# Mutating an antibody Fv against acyl carrier protein

Target, acyl carrier protein from Bacillota: MEKFIKKQLSELLDMDIDNIKNDENLLDYGVNSMIIVQLYVCLQEEYRVHLEDKLDLYRNHISIEDIIREMKEGVKNHD

Starting Fv, each chain numbered sequentially: VH: EVKLEESGGGLVQPGGSLKLSCAASGFTFSKYFMSWVRQTPDKRLELVAATTPDGSYTYYPDSVKGRFTISRDRAKNTLYLQMSSLKSEDTAMYYCTRASTVKNAYFAYWGQGTLVTVSA VL: DIVMTQSQKFMSTSVGDRVTVTCKASQNVYNSLAWYQQKPGQSPKGLIYSASNRASGVPDRFIGSGSGTDFTLTISNVQSGDLAEYFCQQTLGINGTFGAGTKLELK

A model of the two together, with the target as the first chain:
């Protein structure tokens, strides 16, 4: 899960993200609403989860830890 | 070369409908976030619709939500804006835009625009 | 909504001068800020993205700076071809709101 998220972020940002700590705010690295939407659409397809209720396009903080947490919550709600 | 060519603008009465088209060429149409931005007579710019590369997510501001629909035809490389219940406030130049490849950080490509005039 | 404020509607300058256009966001937009140039009768053209990065083909006399809420576009060595309207846009939120624009005029 973490490895897949990092691969998608690296592609969407066109940058190496290996030095970004999992608790760092991705908004400091150029993540924006368009990137978040595209990432969550991709995660929904890959892991067959529903993330629409987690999709906040006006948030002021998003980290890799946040994304993993939201993914785990989506999996628990999916039978 | 990236090209965006809008069409379908014109004069319409309040309450009317109009469908705008944007013919896209010079890039892989299905890979990019695309949008409609309008410029009103006072020169103000407003994003009025946006959609993900696959079309699965759409955004509309409250000013047009329920009246405008963005769509894309991947076979024709064409972006659409269906407008209904038009108001005088919708009078503007409508631009088709494509996001940049770098971080989706701005609208890198704009068409020449198509004028919509809503007047009795 | 994130409101973008360009407090100066018009600015007068001379060829060779340095001019600074300001843009203020109503909340933190980090570096997700773009600048556009629009010449009379033309579509907008991207100048600056991510607050400080020049778009392809933009001369190095166009300098974007700032982060958070306070942003500037500085044009050094102003040329007659720089007569245009300049718009900022926050690119953090999906609504992508624009400033009202600043029109640069020669004296």
């Amino acid at each position: 899960m973490e490895k897949f998220i990092k691969k998608q972020l690296s592609e969407l940002l066109d940058m190496d993200i290996d030095n970004i700590k999992n608790d760092e705010n991705l908004l400091d690295y150029g993540v924006n609403s368009m990137i978040i939407v595209q990432l969550y659409v991709c995660l929904q397809e890959e892991y067959r989860v529903h993330l629409e209720d987690k999709l906040d396009l006006y948030r002021n903080h998003i980290s890799i830890e946040d994304i993993i947490r939201e993914m785990k919550e989506g999996v628990k709600n999916h039978d | 070369e990236v090209k965006l060519e809008e069409s379908g603008g014109g004069l319409v009465q309040p309450g009317g409908s109009l469908k705008l088209s944007c013919a896209a060429s010079g890039f892989t149409f299905s890979k990019y976030f695309m949008s409609w931005v309008r410029q009103t007579p006072d020169k103000r710019l407003e994003l009025v619709a946006a959609t993900t590369p696959d079309g699965s997510y759409t955004y509309y501001p409250d000013s047009v939500k329920g009246r405008f629909t963005i769509s894309r035809d991947r076979a024709k490389n064409t972006l659409y804006l269906q407008m209904s219940s038009l108001k005088s406030e919708d009078t503007a130049m409508y631009y088709c835009t494509r996001a940049s490849t770098v971080k989706n950080a701005y609208f890198a490509y704009w068409g020449q625009g198509t004028l919509v005039t809503v007047s009795a | 909504d994130i409101v973008m404020t360009q407090s100066q509607k018009f600015m007068s300058t001379s060829v060779g001068d340095r001019v600074t256009v300001t843009c203020k966001a109503s909340q933190n937009v980090y570096n997700s800020l773009a600048w556009y140039q629009q010449k009379p009768g033309q579509s907008p053209k991207g100048l600056i993205y991510s607050a400080s990065n020049r778009a392809s083909g933009v001369p190095d006399r166009f300098i974007g700076s700032g982060s958070g809420t306070d942003f500037t576009l500085t044009i050094s060595n102003v040329q007659s071809g720089d007569l245009a309207e300049y718009f900022c846009q926050q690119t953090l939120g999906i609504n992508g709101t624009f400033g009202a624009g600043t029109k640069l005029e020669l004296k």

All structures and effects on binding here come from prediction, not laboratory tests.

## The light-chain loops and their heavy-chain neighbours

Trial 1 combines heavy-chain p.Thr28Asp/p.Ala105Pro with light-chain p.Gly93Ile. Thr28 has no steady contact, Ala105 grazes target Asn32, and Gly93's backbone hydrogen-bonds to target Ser33. Against the starting design, predicted binding is judged better, making this the current lead. Pro105 rests against target Asn32 and Met34, Ile93 trades the backbone bond for contact with target Tyr58, and Asp28 stays uninvolved. Added packing may explain the gain, but no mutation is isolated.

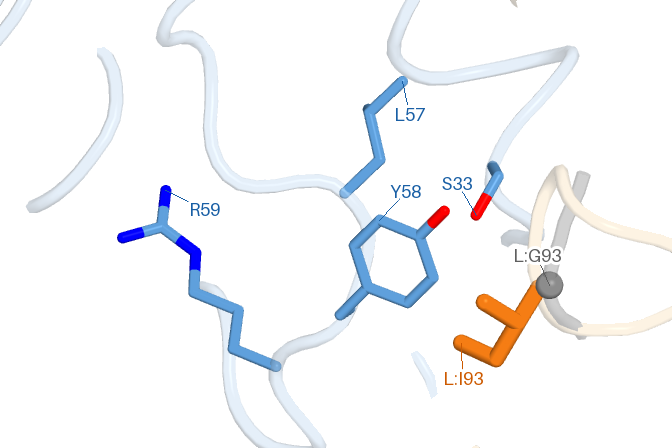
Light-chain p.Gly93Ile near target Ser33 and Tyr58, with the old side chain gray, the new one orange and target residues blue. Throughout, dashed lines are the polar contacts of just the one model drawn; the text counts only contacts that most of the models share.

Trial 2, light-chain p.Ser32Gln, replaces a serine with no steady target contact. Binding would be expected to improve, so the mutation is carried forward. Glutamine hydrogen-bonds to target Asn32 and the Gly30 backbone, its extra length apparently bridging a gap that serine cannot.

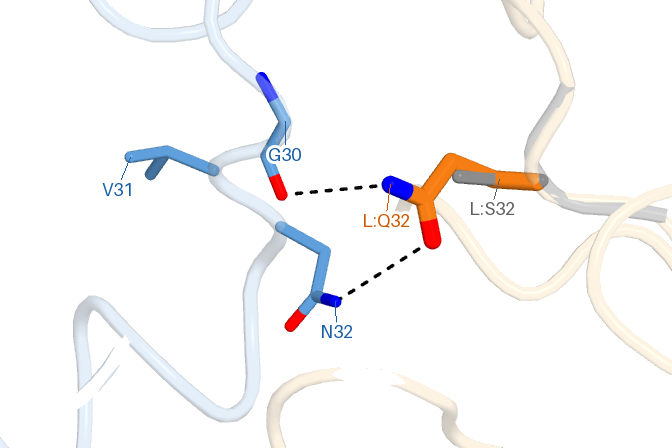
Light-chain p.Ser32Gln with target Gly30, Val31 and Asn32.

Trial 3, light-chain p.Ile94Ala, shortens a residue lying against target Ser33, Leu57 and Tyr58. Relative to the current lead, it is predicted to bind worse. Alanine keeps a backbone bond to Ser33 and adds one to Leu57, but packs only against Leu57. The lost side-chain contact seems to outweigh the new bond.

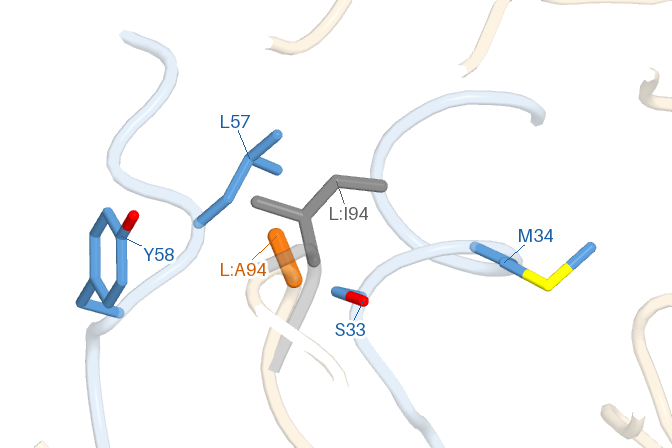
Light-chain p.Ile94Ala with target Ser33, Leu57 and Tyr58.

## Around target Met34 and Val37

Trial 4, heavy-chain p.Phe33Ile, removes a ring touching target Met34 and Val37. Predicted affinity goes down. Isoleucine reaches only Met34, suggesting that this hydrophobic patch needs the ring's breadth.

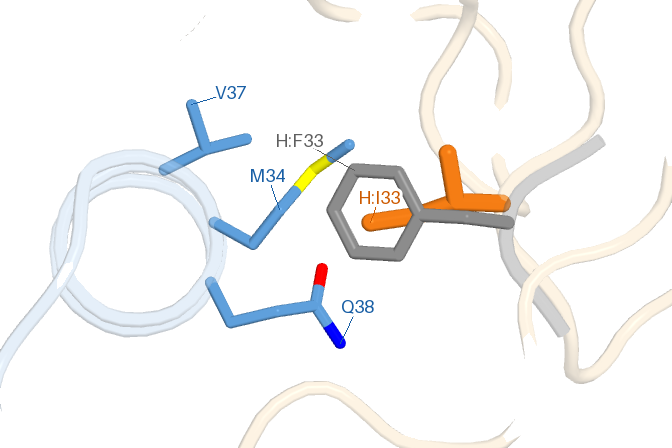
Heavy-chain p.Phe33Ile with target Met34, Val37 and Gln38.

Trial 5, heavy-chain p.Phe33Gly/p.Tyr57Gly, strips that ring along with a tyrosine covering target Val37, Leu55 and Leu57. The target is predicted to be engaged far worse than by the current lead. The variant cannot be placed reliably, so its contacts are unknown. Presumably too much hydrophobic surface is gone.

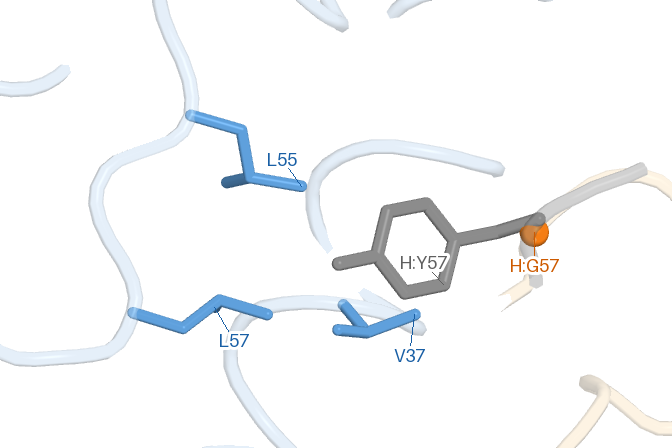
Heavy-chain p.Tyr57Gly, laid onto the earlier design's pose, with target Val37, Leu55 and Leu57.

Trial 6, heavy-chain p.Pro105Met, changes the CDR-H3 proline beside target Asn32. Its modelled binding is judged far worse. Methionine meets target Met34, but heavy-chain Val102 loses its packing with target Met34 and Ile35, and its backbone bond moves from target Asn32 to Gln38. Proline's rigidity may hold the loop in position.

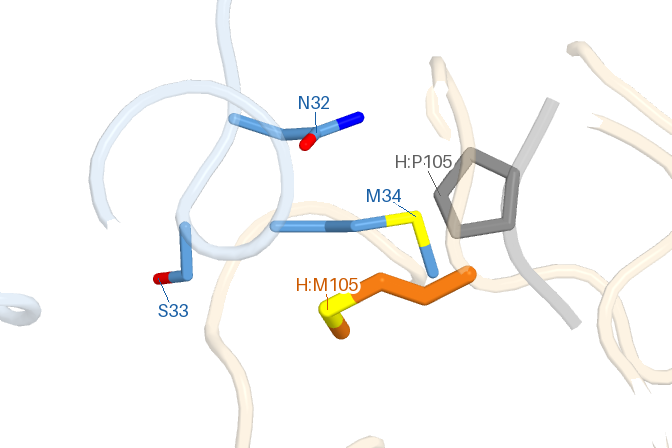
Heavy-chain p.Pro105Met with target Asn32, Ser33 and Met34.

## The Asn32, Gln38 and Tyr58 contacts on the target

Trial 7, light-chain p.Gln32Ser/p.Ile93Asp, alters the residue bonding to target Gly30 and Asn32 and the one touching target Tyr58. Binding would be expected to suffer. Asp93 still meets Tyr58, but Ser32 makes no steady contact and light-chain Tyr30 lets go of target Asp28. Undoing trial 2 could suffice, so the aspartate's effect is unclear.

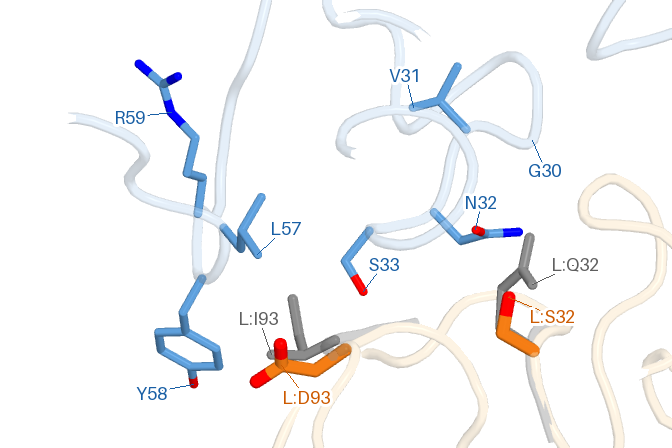
Light-chain p.Gln32Ser/p.Ile93Asp with target Gly30, Asn32 and Tyr58.

Trial 8 joins heavy-chain p.Phe33Trp/p.Tyr59Gly with light-chain p.Gln32Leu. Phe33 contacts target Met34 and Val37, Tyr59 brushes target Tyr58, and Gln32 bonds to target Gly30 and Asn32. This variant is predicted to bind worse than the current lead. Tryptophan adds a hydrogen bond to target Gln38, but Gly59 is out of contact and Leu32 touches Asn32 without bonding. Target Leu57 also loses heavy-chain Tyr57 and light-chain Ile94. These losses could mask any benefit from tryptophan.

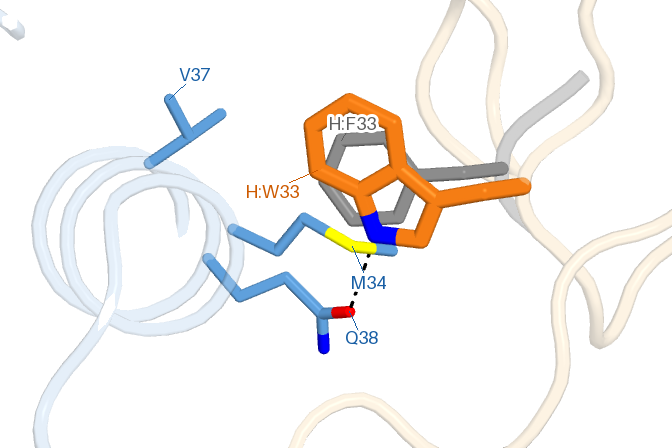
Heavy-chain p.Phe33Trp with target Met34, Val37 and Gln38.

Trial 9 is heavy-chain p.Thr52Asn/p.Ala99Ile. Thr52 only skims target Val37 and Val41, as Ala99 does target Met34. Predicted affinity goes up, and this becomes the current lead. Asn52 settles against Val37 and hydrogen-bonds to target Gln38, which heavy-chain Phe33 and Pro53 now also touch, while Ile99 reaches Met34. Pairing amides and filling space beside a methionine could both contribute.

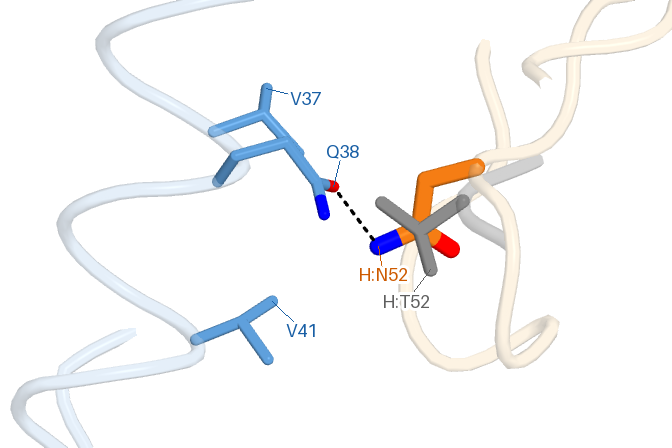
Heavy-chain p.Thr52Asn with target Val37, Gln38 and Val41.

## CDR-L3 and the surrounding loops

Trial 10, light-chain p.Ile93Val, trims the side chain against target Tyr58. In the model, the target is engaged about as well as by the current lead, which stays. Valine keeps the contact, so the extra carbon appears dispensable.

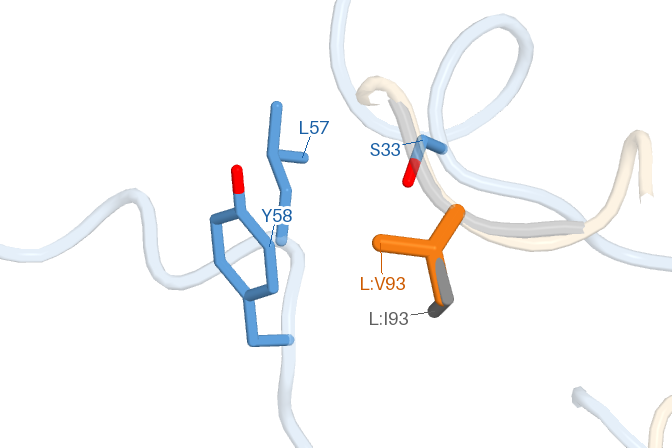
Light-chain p.Ile93Val with target Ser33, Leu57 and Tyr58.

Trial 11 combines heavy-chain p.Phe33Leu with light-chain p.Leu92Asp/p.Ile94Pro. Phe33 spans target Met34, Val37 and Gln38. Leu92 touches target Asn32, Ile94 touches target Ser33, Leu57 and Tyr58, and both bond to Ser33 through their backbones. Predicted binding is judged far worse. Leu33 retains only Met34, and Pro94, which has no backbone NH to donate, only Leu57. Asp92 bonds to Ser33, but heavy-chain Asn52 loses its bond to Gln38. Both chains likely share the damage.

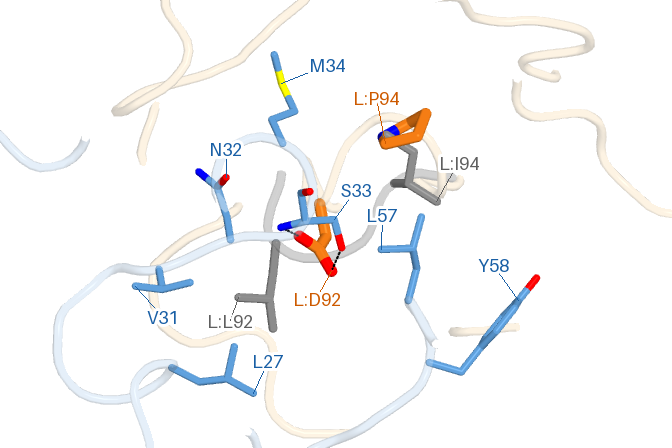
Light-chain p.Leu92Asp/p.Ile94Pro with target Asn32, Ser33, Leu57 and Tyr58.

Trial 12 pairs heavy-chain p.Ile99Leu with light-chain p.Ile93Leu/p.Gly96Ala. The isoleucines contact target Met34 and Tyr58 respectively, while Gly96 has no steady partner. Binding would be expected to stay about the same, so the current lead stands. Leu93 keeps Tyr58 and Ala96 stays clear. Leu99 only grazes Met34, but heavy-chain Pro105 and light-chain Ile94 close in on it, perhaps compensating.

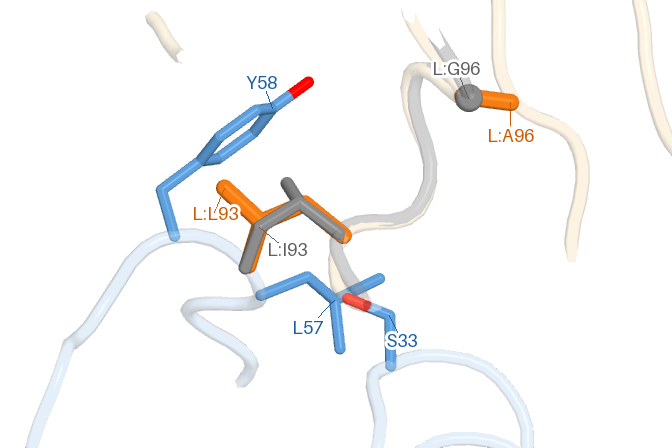
Light-chain p.Ile93Leu/p.Gly96Ala with target Ser33, Leu57 and Tyr58.

Trial 13 is heavy-chain p.Asn52Leu/p.Pro105Leu with light-chain p.Tyr30Ile. Asn52 touches target Val37 and bonds to Gln38, Pro105 skims target Asn32 and Met34, and Tyr30 lies against target Leu27 and Asp28, bonding to the latter. The variant is predicted to bind far worse than the current lead. Leu52, Leu105 and Ile30 contact Val37, Met34 and Asp28 respectively, but the old side-chain hydrogen bonds are gone. As in trial 6, heavy-chain Val102 loses its bond to Asn32, again hinting that proline shapes the loop.

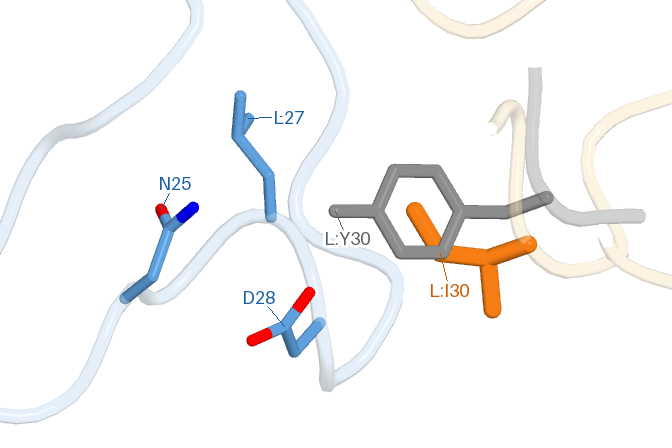
Light-chain p.Tyr30Ile with target Asn25, Leu27 and Asp28.

Trial 14 pairs heavy-chain p.Phe33Leu with light-chain p.Leu92Lys. Phe33 covers target Met34, Val37 and Gln38, while Leu92 meets target Asn32 and Ser33. Predicted affinity goes down. Lys92 preserves the Ser33 backbone bonds and adds a hydrogen bond to target Asn60. However, Leu33 reaches only Met34, and heavy-chain Asn52 and Pro53 come away from Gln38. Given trial 4, the missing ring is the likelier cause.

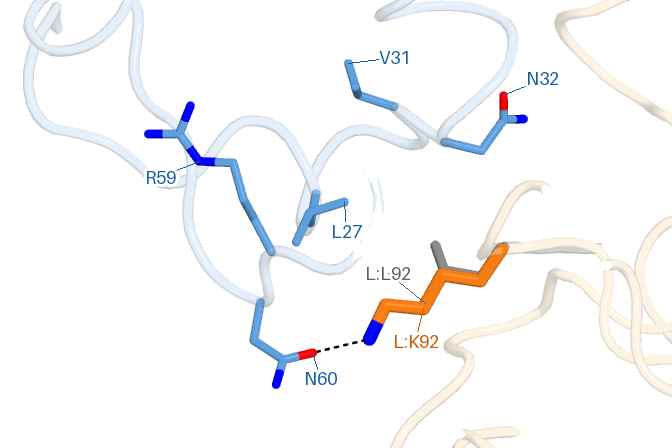
Light-chain p.Leu92Lys with target Asn32, Arg59 and Asn60.

Trial 15, light-chain p.Leu92His/p.Ile93Leu, changes the residues beside target Asn32 and Tyr58 respectively. The target is predicted to be engaged about as well as by the current lead, which is retained. His92 gives up Asn32 but keeps a backbone-to-backbone bond with target Ser33, and Leu93 still meets Tyr58. Light-chain position 92 may matter chiefly for its backbone.

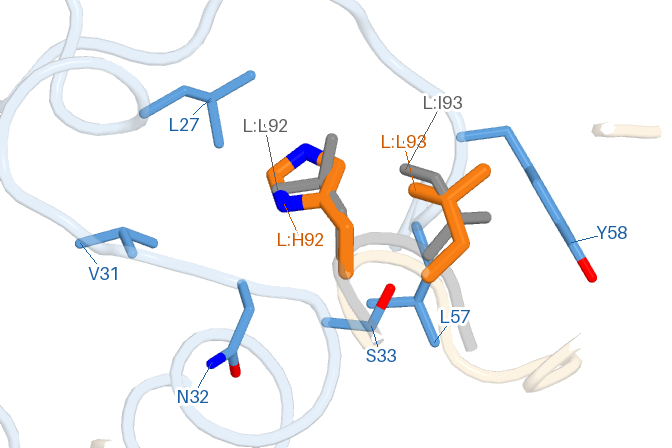
Light-chain p.Leu92His/p.Ile93Leu with target Asn32, Ser33 and Tyr58.

## CDR-H3 and the flanks of the site

Trial 16 is heavy-chain p.Ile99Pro/p.Lys103Tyr. Ile99 contacts target Met34, while Lys103 lies along target Leu13 and forms a salt bridge with Asp14. Computed binding is judged far worse. Pro99 has no steady contact, and Tyr103 moves to target Leu12 and Gln38, its backbone bonding to target Asn32. The lost charge pair, lost packing or a loop distorted by proline could each be responsible.

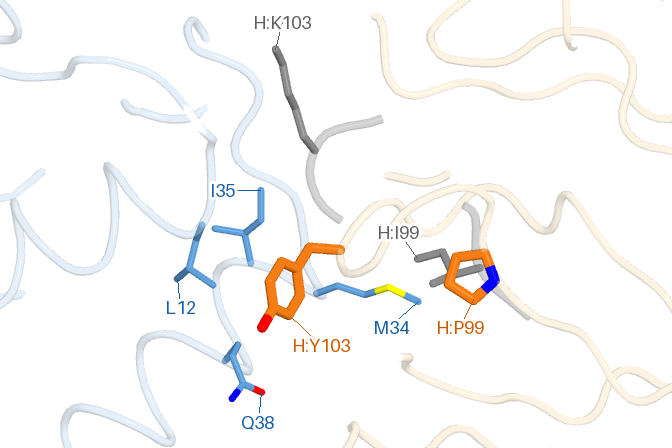
Heavy-chain p.Ile99Pro/p.Lys103Tyr, with the old binder laid onto the new pose, near target Leu12, Met34 and Gln38.

Trial 17 is light-chain p.Gln32Asp/p.Ile94Tyr. Gln32 bonds to target Gly30 and Asn32, and Ile94 sits against target Ser33, Leu57 and Tyr58. Binding would be expected to weaken. Asp32 only brushes Asn32, while Tyr94 packs with target Met34 and Leu57 but leaves Tyr58. Aspartate is shorter than glutamine and, when charged, cannot donate a side-chain hydrogen bond, which may explain part of the drop.

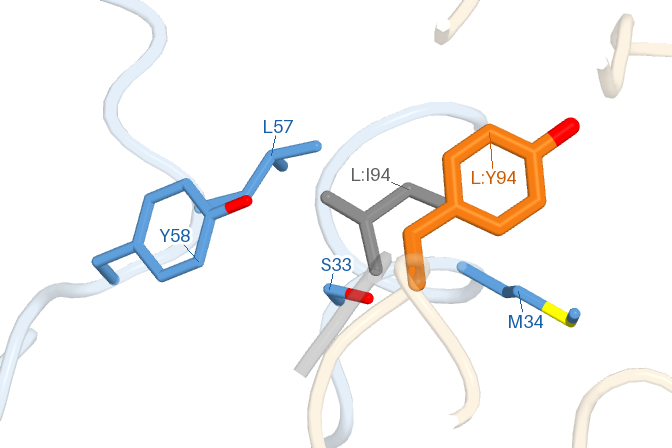
Light-chain p.Ile94Tyr with target Ser33, Met34, Leu57 and Tyr58.

Trial 18 is heavy-chain p.Asn52Asp/p.Tyr57Glu/p.Val102Pro. Asn52 engages target Val37 and Gln38, Tyr57 covers target Val37, Leu55 and Leu57, and Val102 touches target Met34 and Ile35 while bonding to Asn32. Relative to the current lead, this variant is predicted to bind worse. Pro102 keeps valine's contacts and adds Gln38, but Asp52 loses the Gln38 bond and Glu57 retains only Val37. Carboxylates likely suit this hydrophobic patch poorly.

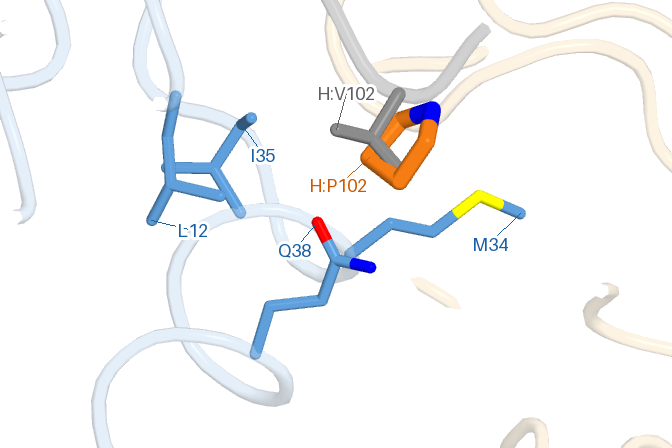
Heavy-chain p.Val102Pro with target Met34, Ile35 and Gln38.

## What the target wants

The best design is the one from trial 9, carrying heavy-chain p.Thr28Asp/p.Thr52Asn/p.Ala99Ile/p.Ala105Pro and light-chain p.Ser32Gln/p.Gly93Ile. It is predicted to bind far better than the start, with a confidently modelled interface.

Final sequence: VH: EVKLEESGGGLVQPGGSLKLSCAASGFDFSKYFMSWVRQTPDKRLELVAATNPDGSYTYYPDSVKGRFTISRDRAKNTLYLQMSSLKSEDTAMYYCTRISTVKNPYFAYWGQGTLVTVSA VL: DIVMTQSQKFMSTSVGDRVTVTCKASQNVYNQLAWYQQKPGQSPKGLIYSASNRASGVPDRFIGSGSGTDFTLTISNVQSGDLAEYFCQQTLIINGTFGAGTKLELK

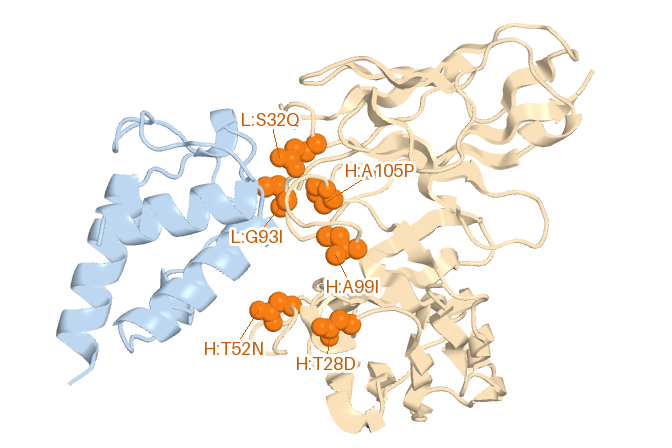
The final complex, with the target pale blue, the binder pale orange and side chains differing from the start as orange spheres.

The predictions favor broad hydrophobic cover of target Met34, Val37, Leu55 and Leu57, with polar partners around it. On the heavy chain, single mutations support phenylalanine at 33 and proline at 105. Combined mutations suggest keeping aromatic Tyr57, isoleucine or leucine at 99, the Asn52 amide facing target Gln38, and positively charged Lys103 facing target Asp14.

On the light chain, they favor a long, hydrogen-bonding Gln32 for target Gly30 and Asn32, isoleucine at 94, and backbone bonds from 92 and 94 to target Ser33. Tyr30 seems a suitable partner for target Asp28. Position 93 tolerates isoleucine, valine or leucine, and 92 appears to accept histidine.

The predictions argue against shrinking heavy-chain Phe33 or light-chain Ile94, replacing heavy-chain Pro105 with a flexible side chain, and, less certainly, swapping the hydrogen-bonding amides for leucine or putting acidic residues over target Val37.